# Substitutions in a minibinder against adenosylcobinamide kinase

The target was adenosylcobinamide kinase from Peribacillus deserti.

Target sequence: MDLQLIIGGAYSGKRKYVRDRYLNYHLISAYNHDSIDEALSINKPVVVLEGFEQWIQEELSRKGSKEIRDLFAGYLHELLKMEREENIQVYLLMLEIGRGIVPVEERDRKWRDITGWVQQDAQNLCESVYYSWHGLVKKMK

Starting binder sequence: GLEDMPPEFREYLKELGRNMSLEEIREFVEKRYEENADDPEFTEEGKKEFLETLIEAYEEFQQ

Predicted starting complex, target first:
């Protein structure tokens, strides 16, 4: 059982995909101000993480780009380890970056670049990758 | 639009549109948004984007 990645834009129905398949799951959300570290101590059969772009944004003032990428690659490997050792299904919900207006500010471009790199790292690590768009979900990998 | 999507997903949408008339596309969009009326990810703005993009996929198939 390996990490499941769902990528999609703001109107994509990523949460609905999980909600429709599981009666119970534990959500760790940057949008609710949860820490990504909290996911590593959850003892539930299904754990869902969302808001990676916001967690990345929180690191911009404290770390260089490579350091942030390496930090999140580390989290992804820890989540994979947790999934395999504890028989927990983990879903990663990632906002598709690059839809809409290209940011003017250098900090926003840095944020977009790092988020894209982290998503690429996640795509390479995850066994299954899905694209979600208005509730239409297709397995891409 | 279509060009903003992974290539595999674009082909999926084109196949979907190839198998529907324009009226069926409108009904598909309406039904999907009615089924998800209580979900905040399914907005009127999103519904318009959904419809416009599916029509675009349909038109590309006609070429």
């Amino acid at each position: 059982m390996d990490l499941q990645l769902i990528i999609g834009g703001a109107y994509s129905g990523k949460r609905k995909y999980v909600r429709d398949r599981y009666l119970n799951y534990h959500l760790i959300s940057a949008y609710n101000h949860d820490s990504i570290d909290e996911a590593l101590s959850i003892n539930k059969p299904v754990v869902v993480l969302e808001g990676f772009e916001q967690w990345i944004q929180e690191e911009l003032s404290r770390k260089g780009s490579k350091e942030i990428r390496d930090l999140f690659a580390g989290y992804l490997h820890e989540l994979l380890k947790m999934e395999r050792e504890e028989n927990i299904q983990v879903y990663l919900l990632m906002l598709e970056i690059g839809r809409g207006i290209v940011p003017v500010e250098e900090r926003d471009r840095k944020w977009r670049d790092i988020t894209g790199w982290v998503q690429q790292d996640a795509q390479n690590l995850c066994e299954s990758v899905y694209y979600s768009w208005h509730g239409l979900v297709k397995k891409m990998k | 639009g279509l060009e903003d999507m992974p290539p595999e997903f674009r082909e999926y949408l084109k196949e979907l549109g190839r198998n529907m008339s324009l009226e069926e596309i409108r009904e598909f969009v309406e039904k999907r948004y009615e089924e998800n009326a209580d979900d905040p990810e399914f907005t009127e703005e999103g519904k318009k984007e959904f419809l416009e993009t599916l029509i675009e996929a349909y038109e590309e198939f006609q070429q």

All structures and effects on binding described here were predicted by computation, not measured.

Design 1. Asn36Asp, in helix 2 of the binder, left predicted binding about the same. The asparagine had hydrogen-bonded to target Lys16, whereas the aspartate formed salt bridges with Lys16 and Arg19. However, binder Arg32 lost contact with target Leu136 and lay near the like charge of Lys16, which may have cancelled the benefit. The starting sequence remained the template, the best design so far and the basis for the next.

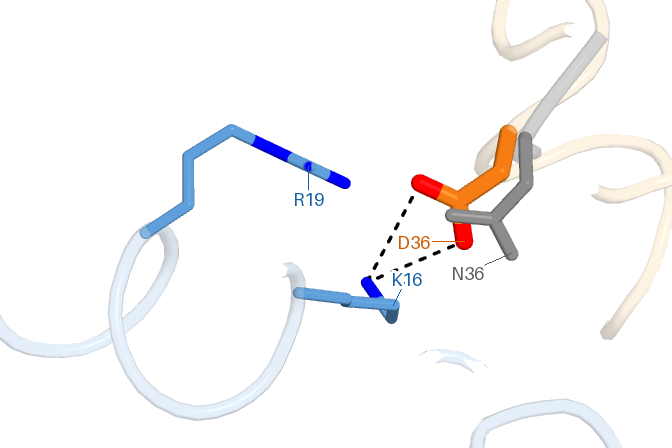
Asn36Asp, with the old side chain in gray, the new one in orange, and target Lys16 and Arg19 in blue. These views use one predicted model apiece and draw its polar contacts as dashes; the description keeps to bonds found in a majority of the models.

Design 2. Phe42Gln, in the binder loop between helices 2 and 3, gave a predicted loss. The phenyl ring had rested against target Lys16 and His134, while glutamine found no lasting contact. A flexible polar amide was probably a poor replacement for a broad nonpolar face, and the template kept Phe42.

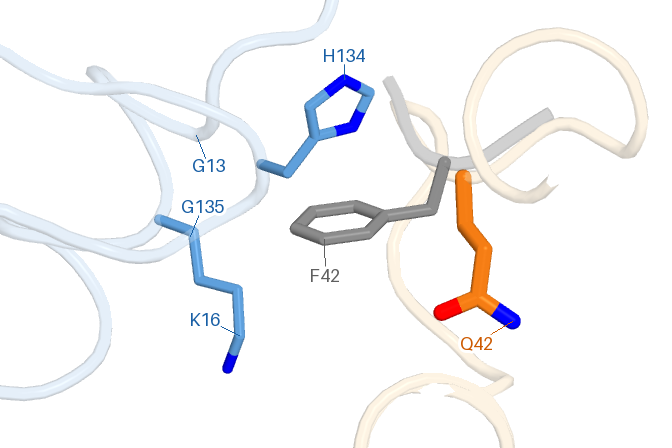
Phe42Gln beside target Gly13, Lys16, His134 and Gly135.

Design 3. Glu41Asp in the same loop and Tyr58Trp in helix 3 together made predicted binding stronger. The glutamate had only leaned on target Gly13. The shorter aspartate kept that contact, hydrogen-bonded to the Gly13 backbone and also met target Tyr11. Neither residue at position 58 engaged the target, so the loop substitution was the likelier cause, although it was not tested alone. This design became the template.

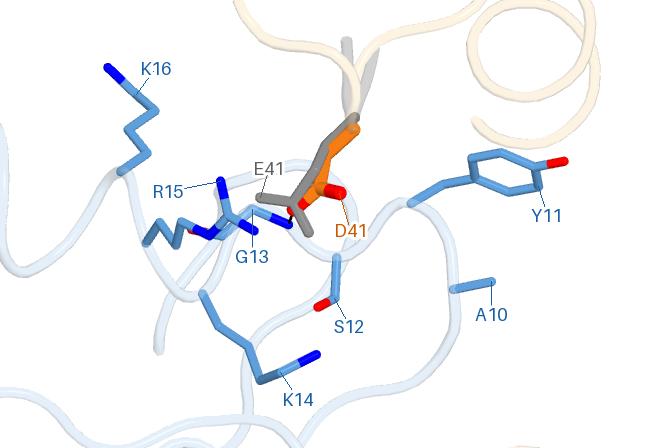
Glu41Asp with the target segment from Ala10 to Lys16, including Tyr11 and Gly13.

Design 4. For Asp4His, near the binder's N-terminus, combined with Phe42His, the predicted effect was negative. His4 settled against target Arg99, but His42 held none of the phenylalanine's contacts with target Lys16, His134 and Gly135. Polar links from binder Asn36, Asp39 and Asp41 to target Lys16, Arg19 and Gly13, respectively, also disappeared. This suggested that a smaller, more polar ring could not keep the loop seated. Neither substitution was retained.

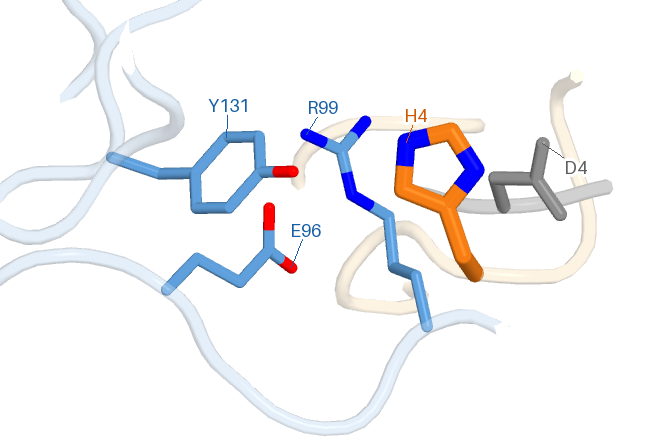
Asp4His near target Glu96, Arg99 and Tyr131.

Design 5. Asp39Met in the loop after helix 2 and Phe50Leu in helix 3 produced a large predicted loss. Met39 lay against target Arg15, Lys16 and Arg19 but gave up the salt bridge to Arg19, which binder Asp38 took over. Leu50 still met target Trp133 and His134 but no longer reached Leu136. Either the missing charge or the shorter reach could have been responsible, and new contacts from binder Gly46 and Glu49 did not compensate. The template was unchanged.

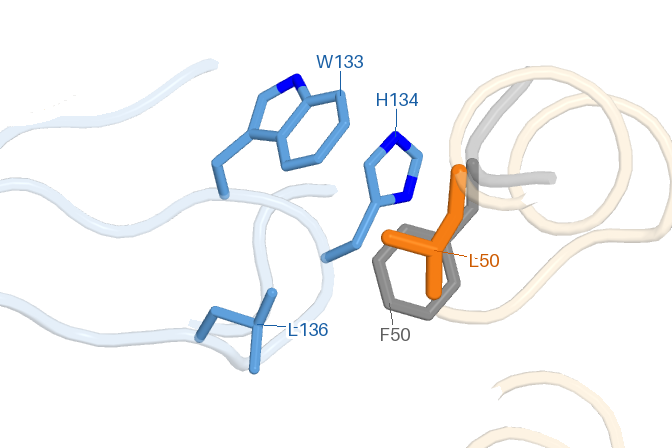
Phe50Leu with target Trp133, His134 and Leu136.

Design 6. Asp4Gly was about neutral for predicted binding. The aspartate had only grazed target Glu96, Arg99 and Tyr131, and glycine remained marginally in touch with the first two. Although binder Met5 lost its contact with target Tyr131, the side chain at position 4 appeared to contribute little. The template kept Asp4.

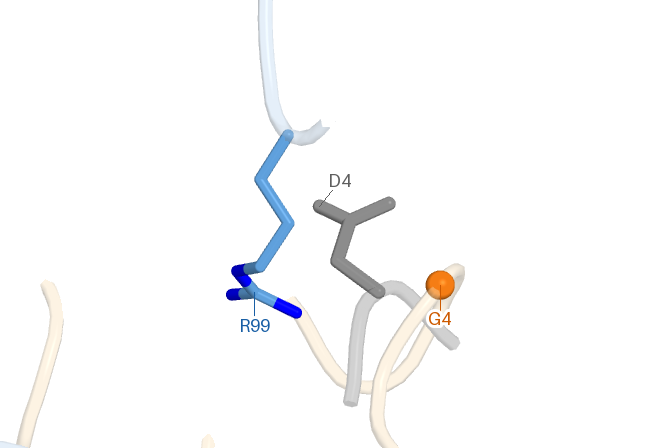
Asp4Gly near target Arg99.

Design 7. With Leu16Thr in helix 1 and Leu54Thr in helix 3, predicted binding was weaker. The leucines had brushed target Leu136 and Trp133, respectively, and the threonines made no stable contact. Among several nearby shifts, binder Tyr12 moved from target Lys138 to Leu136, and binder Phe28 left Leu136. Threonine is smaller, more polar and less suited to helices than leucine, so the pair may have disturbed the packing that supports the binding face. Both were discarded.

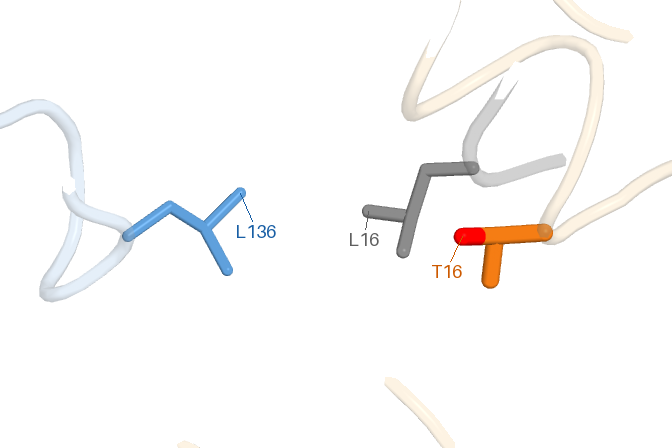
Leu16Thr near target Leu136.

Design 8. Gly46Ser, in helix 3, had a negative predicted effect. Glycine had made only glancing contact with target His134, whereas Ser46 formed a backbone hydrogen bond to it. Binder Arg32 also gained a hydrogen bond to the His134 backbone, but binder Phe28 lost its hold on target Leu136. The added side chain may have shifted the helices at the expense of nonpolar packing. The template retained glycine.

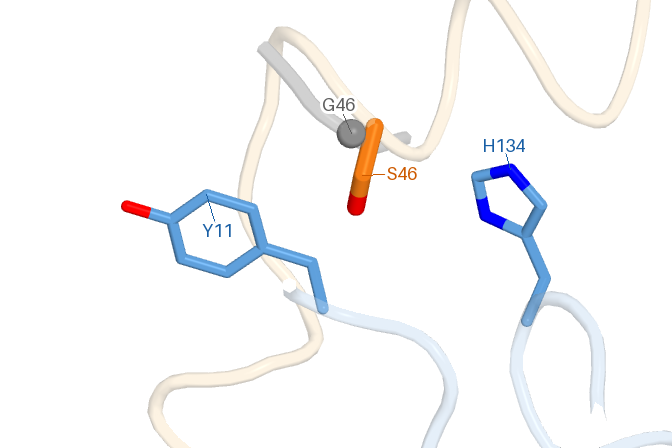
Gly46Ser with target Tyr11 and His134.

Design 9. Pairing Tyr33Phe in helix 2 with Gly46Ala led to a predicted loss. Removing the tyrosine hydroxyl abolished a hydrogen bond to target His134, which alanine, like glycine, only skimmed. Binder Met5, Phe28 and Asp41 also lost packing against target Tyr131, Leu136 and Gly13, respectively. The missing hydrogen bond and possible crowding at position 46 could not be separated as causes, and the pair was set aside.

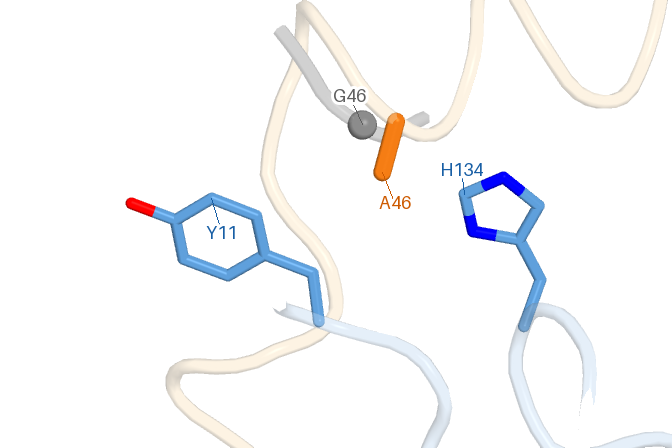
Gly46Ala with target Tyr11 and His134.

Design 10. Phe42Ser, together with Glu45Trp in helix 3, made predicted binding much weaker. Serine lost the ring's contacts with target Lys16, His134 and Gly135, and position 45 engaged the target neither before nor after. The polar links from binder Asn36, Asp39 and Asp41 vanished as in design 4, supporting the inference that Phe42 anchored this stretch. The template stayed as it was.

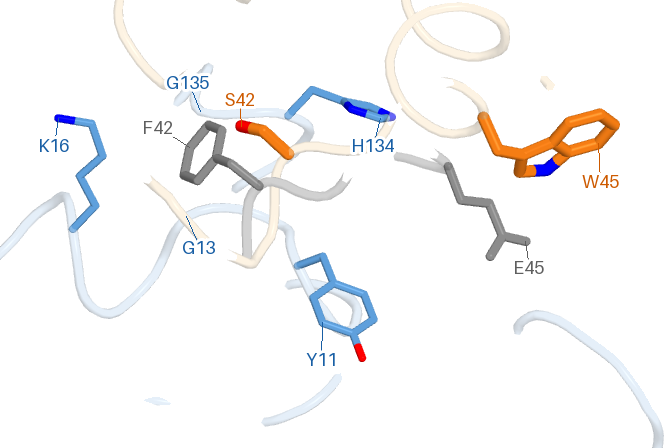
Phe42Ser and Glu45Trp with target Tyr11, Gly13, Lys16, His134 and Gly135.

Design 11. Phe50Met brought a predicted gain. Methionine touched the same target residues as phenylalanine, namely Trp133, His134 and Leu136, and binder Asp41 gained a salt bridge to target Arg15. A flexible, unbranched side chain may have fitted this patch better than a rigid ring while still reaching Leu136, as leucine had not in design 5. This design became the template.

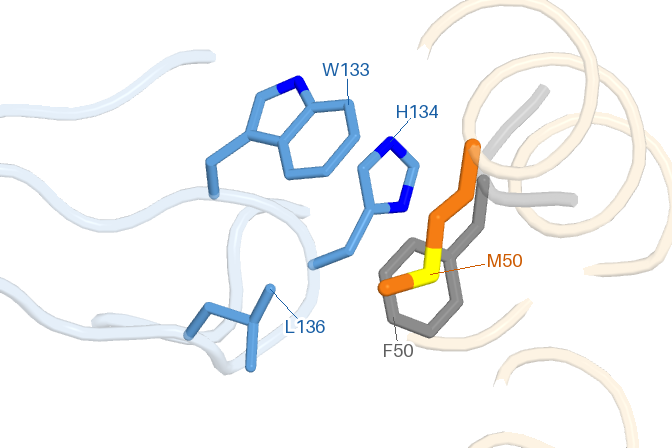
Phe50Met with target Trp133, His134 and Leu136.

Design 12. The predicted effect of Asp4Leu with Gly46Asp was strongly negative. Both positions stayed at the margin of contact, Leu4 by target Glu96 and Arg99, and Asp46 by target His134. However, binder Asn36 lost its hydrogen bond to target Lys16, and binder Asp41 came away from target Gly13. Given designs 8 and 9, poor tolerance of a side chain at position 46 was a plausible cause, though Leu4 could have contributed. Neither was kept.

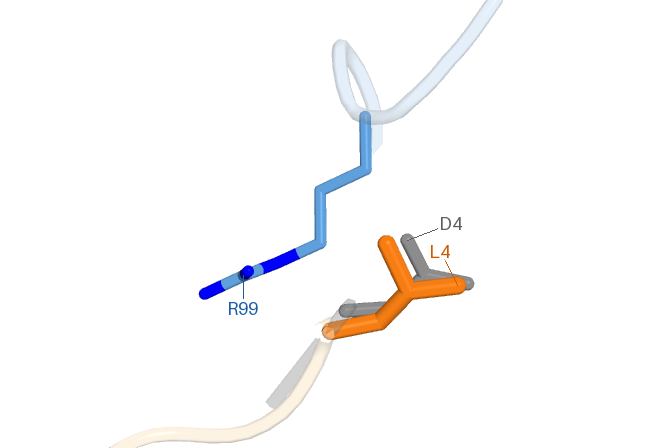
Asp4Leu near target Arg99.

Design 13. Arg32Lys in helix 2 and Glu49Asp in helix 3 caused no clear change in predicted binding. Arginine had lain against target Leu136, while lysine only skirted His134, Gly135 and Leu136. Asp49 preserved the glutamate's hydrogen bond to target His134 and added packing there. Both charges were conserved, and the small differences were presumably unimportant or offsetting. The template was not replaced.

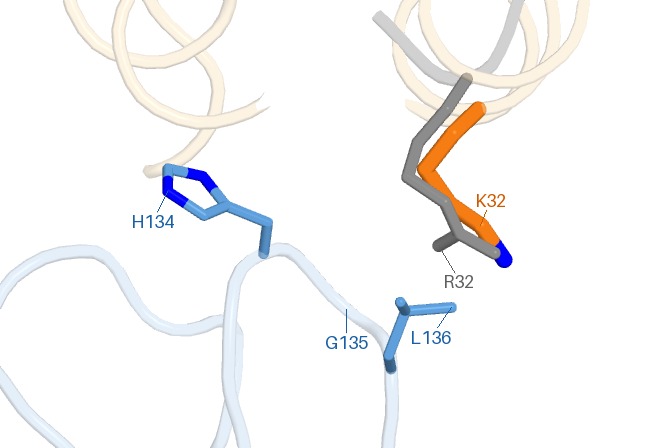
Arg32Lys beside target His134, Gly135 and Leu136.

Design 14. After Arg18Lys, in helix 1, predicted binding was essentially unchanged. Neither side chain had a persistent contact with the target, and the positive charge was preserved, which probably explains the indifference. The template kept Arg18.

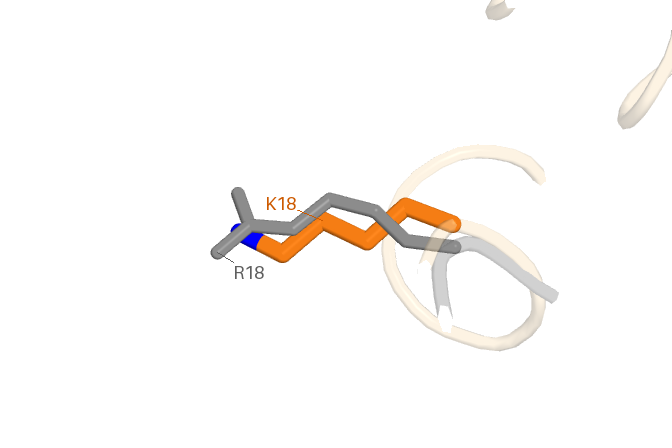
Arg18Lys, with no target residue near enough to be drawn.

Design 15. Pro6Leu in the N-terminal loop and Glu8Lys in helix 1 resulted in a predicted loss. Proline had touched target Tyr131 and Met140, but leucine met only Tyr131, and neighboring binder Met5 lost its contact with that tyrosine. Lys8 lay against Met140 as the glutamate had. The rigid proline may have positioned the loop against the target's strands, although the charge reversal could also have mattered. The pair was dropped.

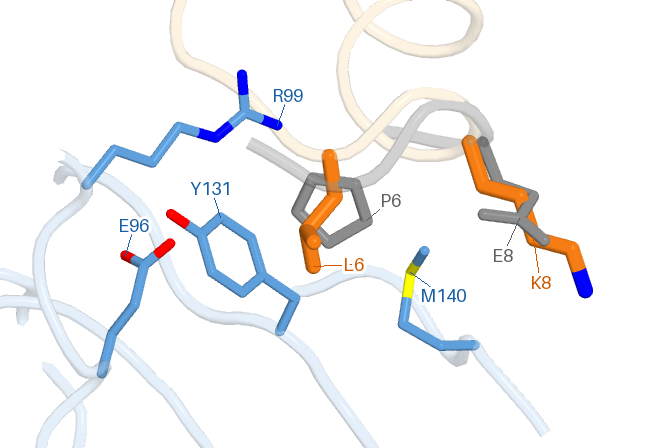
Pro6Leu and Glu8Lys with target Glu96, Arg99, Tyr131 and Met140.

Design 16. Met5Lys, in the same loop, weakened predicted binding. Both side chains rested on target Tyr131 and Trp133, so the contacts alone did not explain the result. One possibility is that partly burying a charged amine against this aromatic surface cost more than burying a neutral thioether. The template retained methionine.

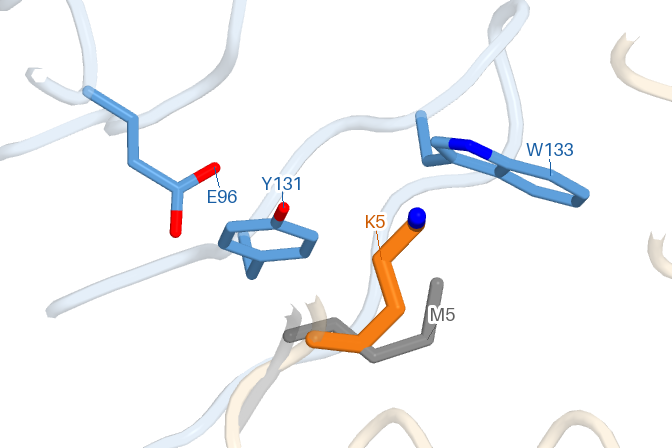
Met5Lys with target Glu96, Tyr131 and Trp133.

Design 17. Gly17Ile in helix 1, combined with Arg32Ser, had a positive predicted effect. Position 17 had no regular target contact in either form, and Ser32 exchanged the arginine's packing on target Leu136 for a faint touch on His134. Binder Phe42 and Glu49 gained packing on target Gly13 and His134, respectively, while binder Asn36 lost its hydrogen bond to target Lys16. Isoleucine may have steadied helix 1, or removing arginine may have eased repulsion near Lys16, but neither substitution was tested alone. This design became the template.

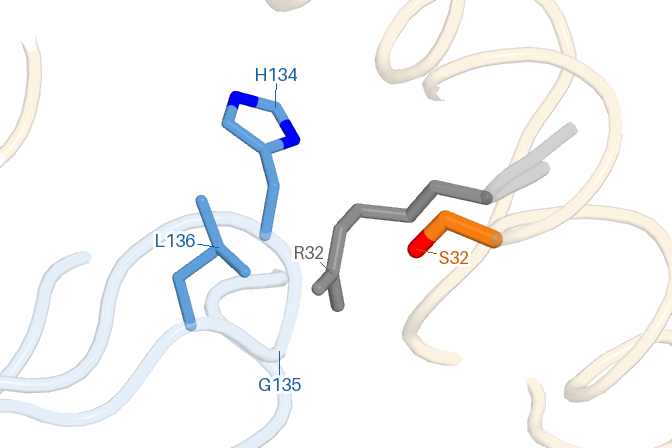
Arg32Ser beside target His134, Gly135 and Leu136.

Design 18. Glu49Pro, in helix 3, made no appreciable difference to predicted binding. Proline gave up the glutamate's contact with target His134, and binder Thr43 parted from target Tyr11. These contacts appeared dispensable, although they did not explain why a residue that usually disrupts helices was tolerated. The substitution was not adopted.

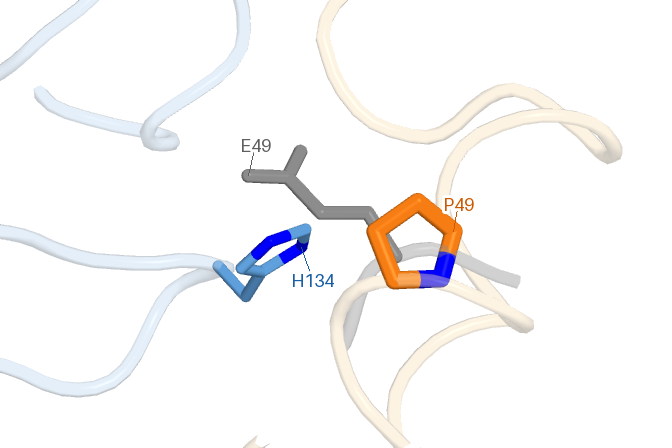
Glu49Pro near target His134.

The best design overall was design 17, which carried Gly17Ile, Arg32Ser, Glu41Asp, Phe50Met and Tyr58Trp. Its predicted binding was much stronger than that of the starting binder, and its interface was modelled with confidence.

Final binder sequence: GLEDMPPEFREYLKELIRNMSLEEIREFVEKSYEENADDPDFTEEGKKEMLETLIEAWEEFQQ

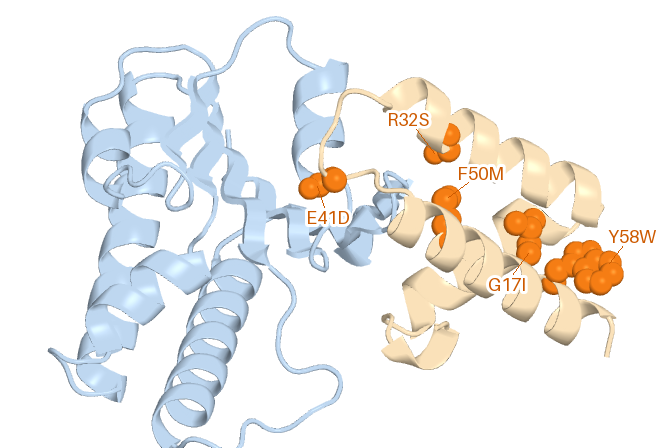
The final complex, with the target in pale blue, the binder in pale orange and the side chains that differ from the start as orange spheres.

The predictions favored a binder that covered target Tyr131, Trp133 and Leu136 with nonpolar side chains. Binder Met5, Pro6, Phe9, Leu13, Phe28, Met50 and Leu54 supplied most of this cover, with methionine preferred to phenylalanine at position 50. Around target His134, they favored a large nonpolar ring at binder position 42 and glycine at 46, alongside the hydrogen-bonding hydroxyl of Tyr33. Short acidic side chains suited the adjoining basic region, where binder Asp39 paired with target Arg19 and binder Asp41 bonded to the backbone of target Gly13. Binder Ile17, Ser32, Asp41 and Trp58 were favored only as members of pairs.

The predictions disfavored smaller polar residues at binder position 42, lysine at 5 and every design with a side chain at 46. They also disfavored the pairs Leu16Thr with Leu54Thr, Asp39Met with Phe50Leu, and Pro6Leu with Glu8Lys. Positions 4, 18, 36 and 49 tolerated some change, but added salt bridges or hydrogen bonds at 36 and 46 brought no predicted gain when packing on target Leu136 was lost at the same time.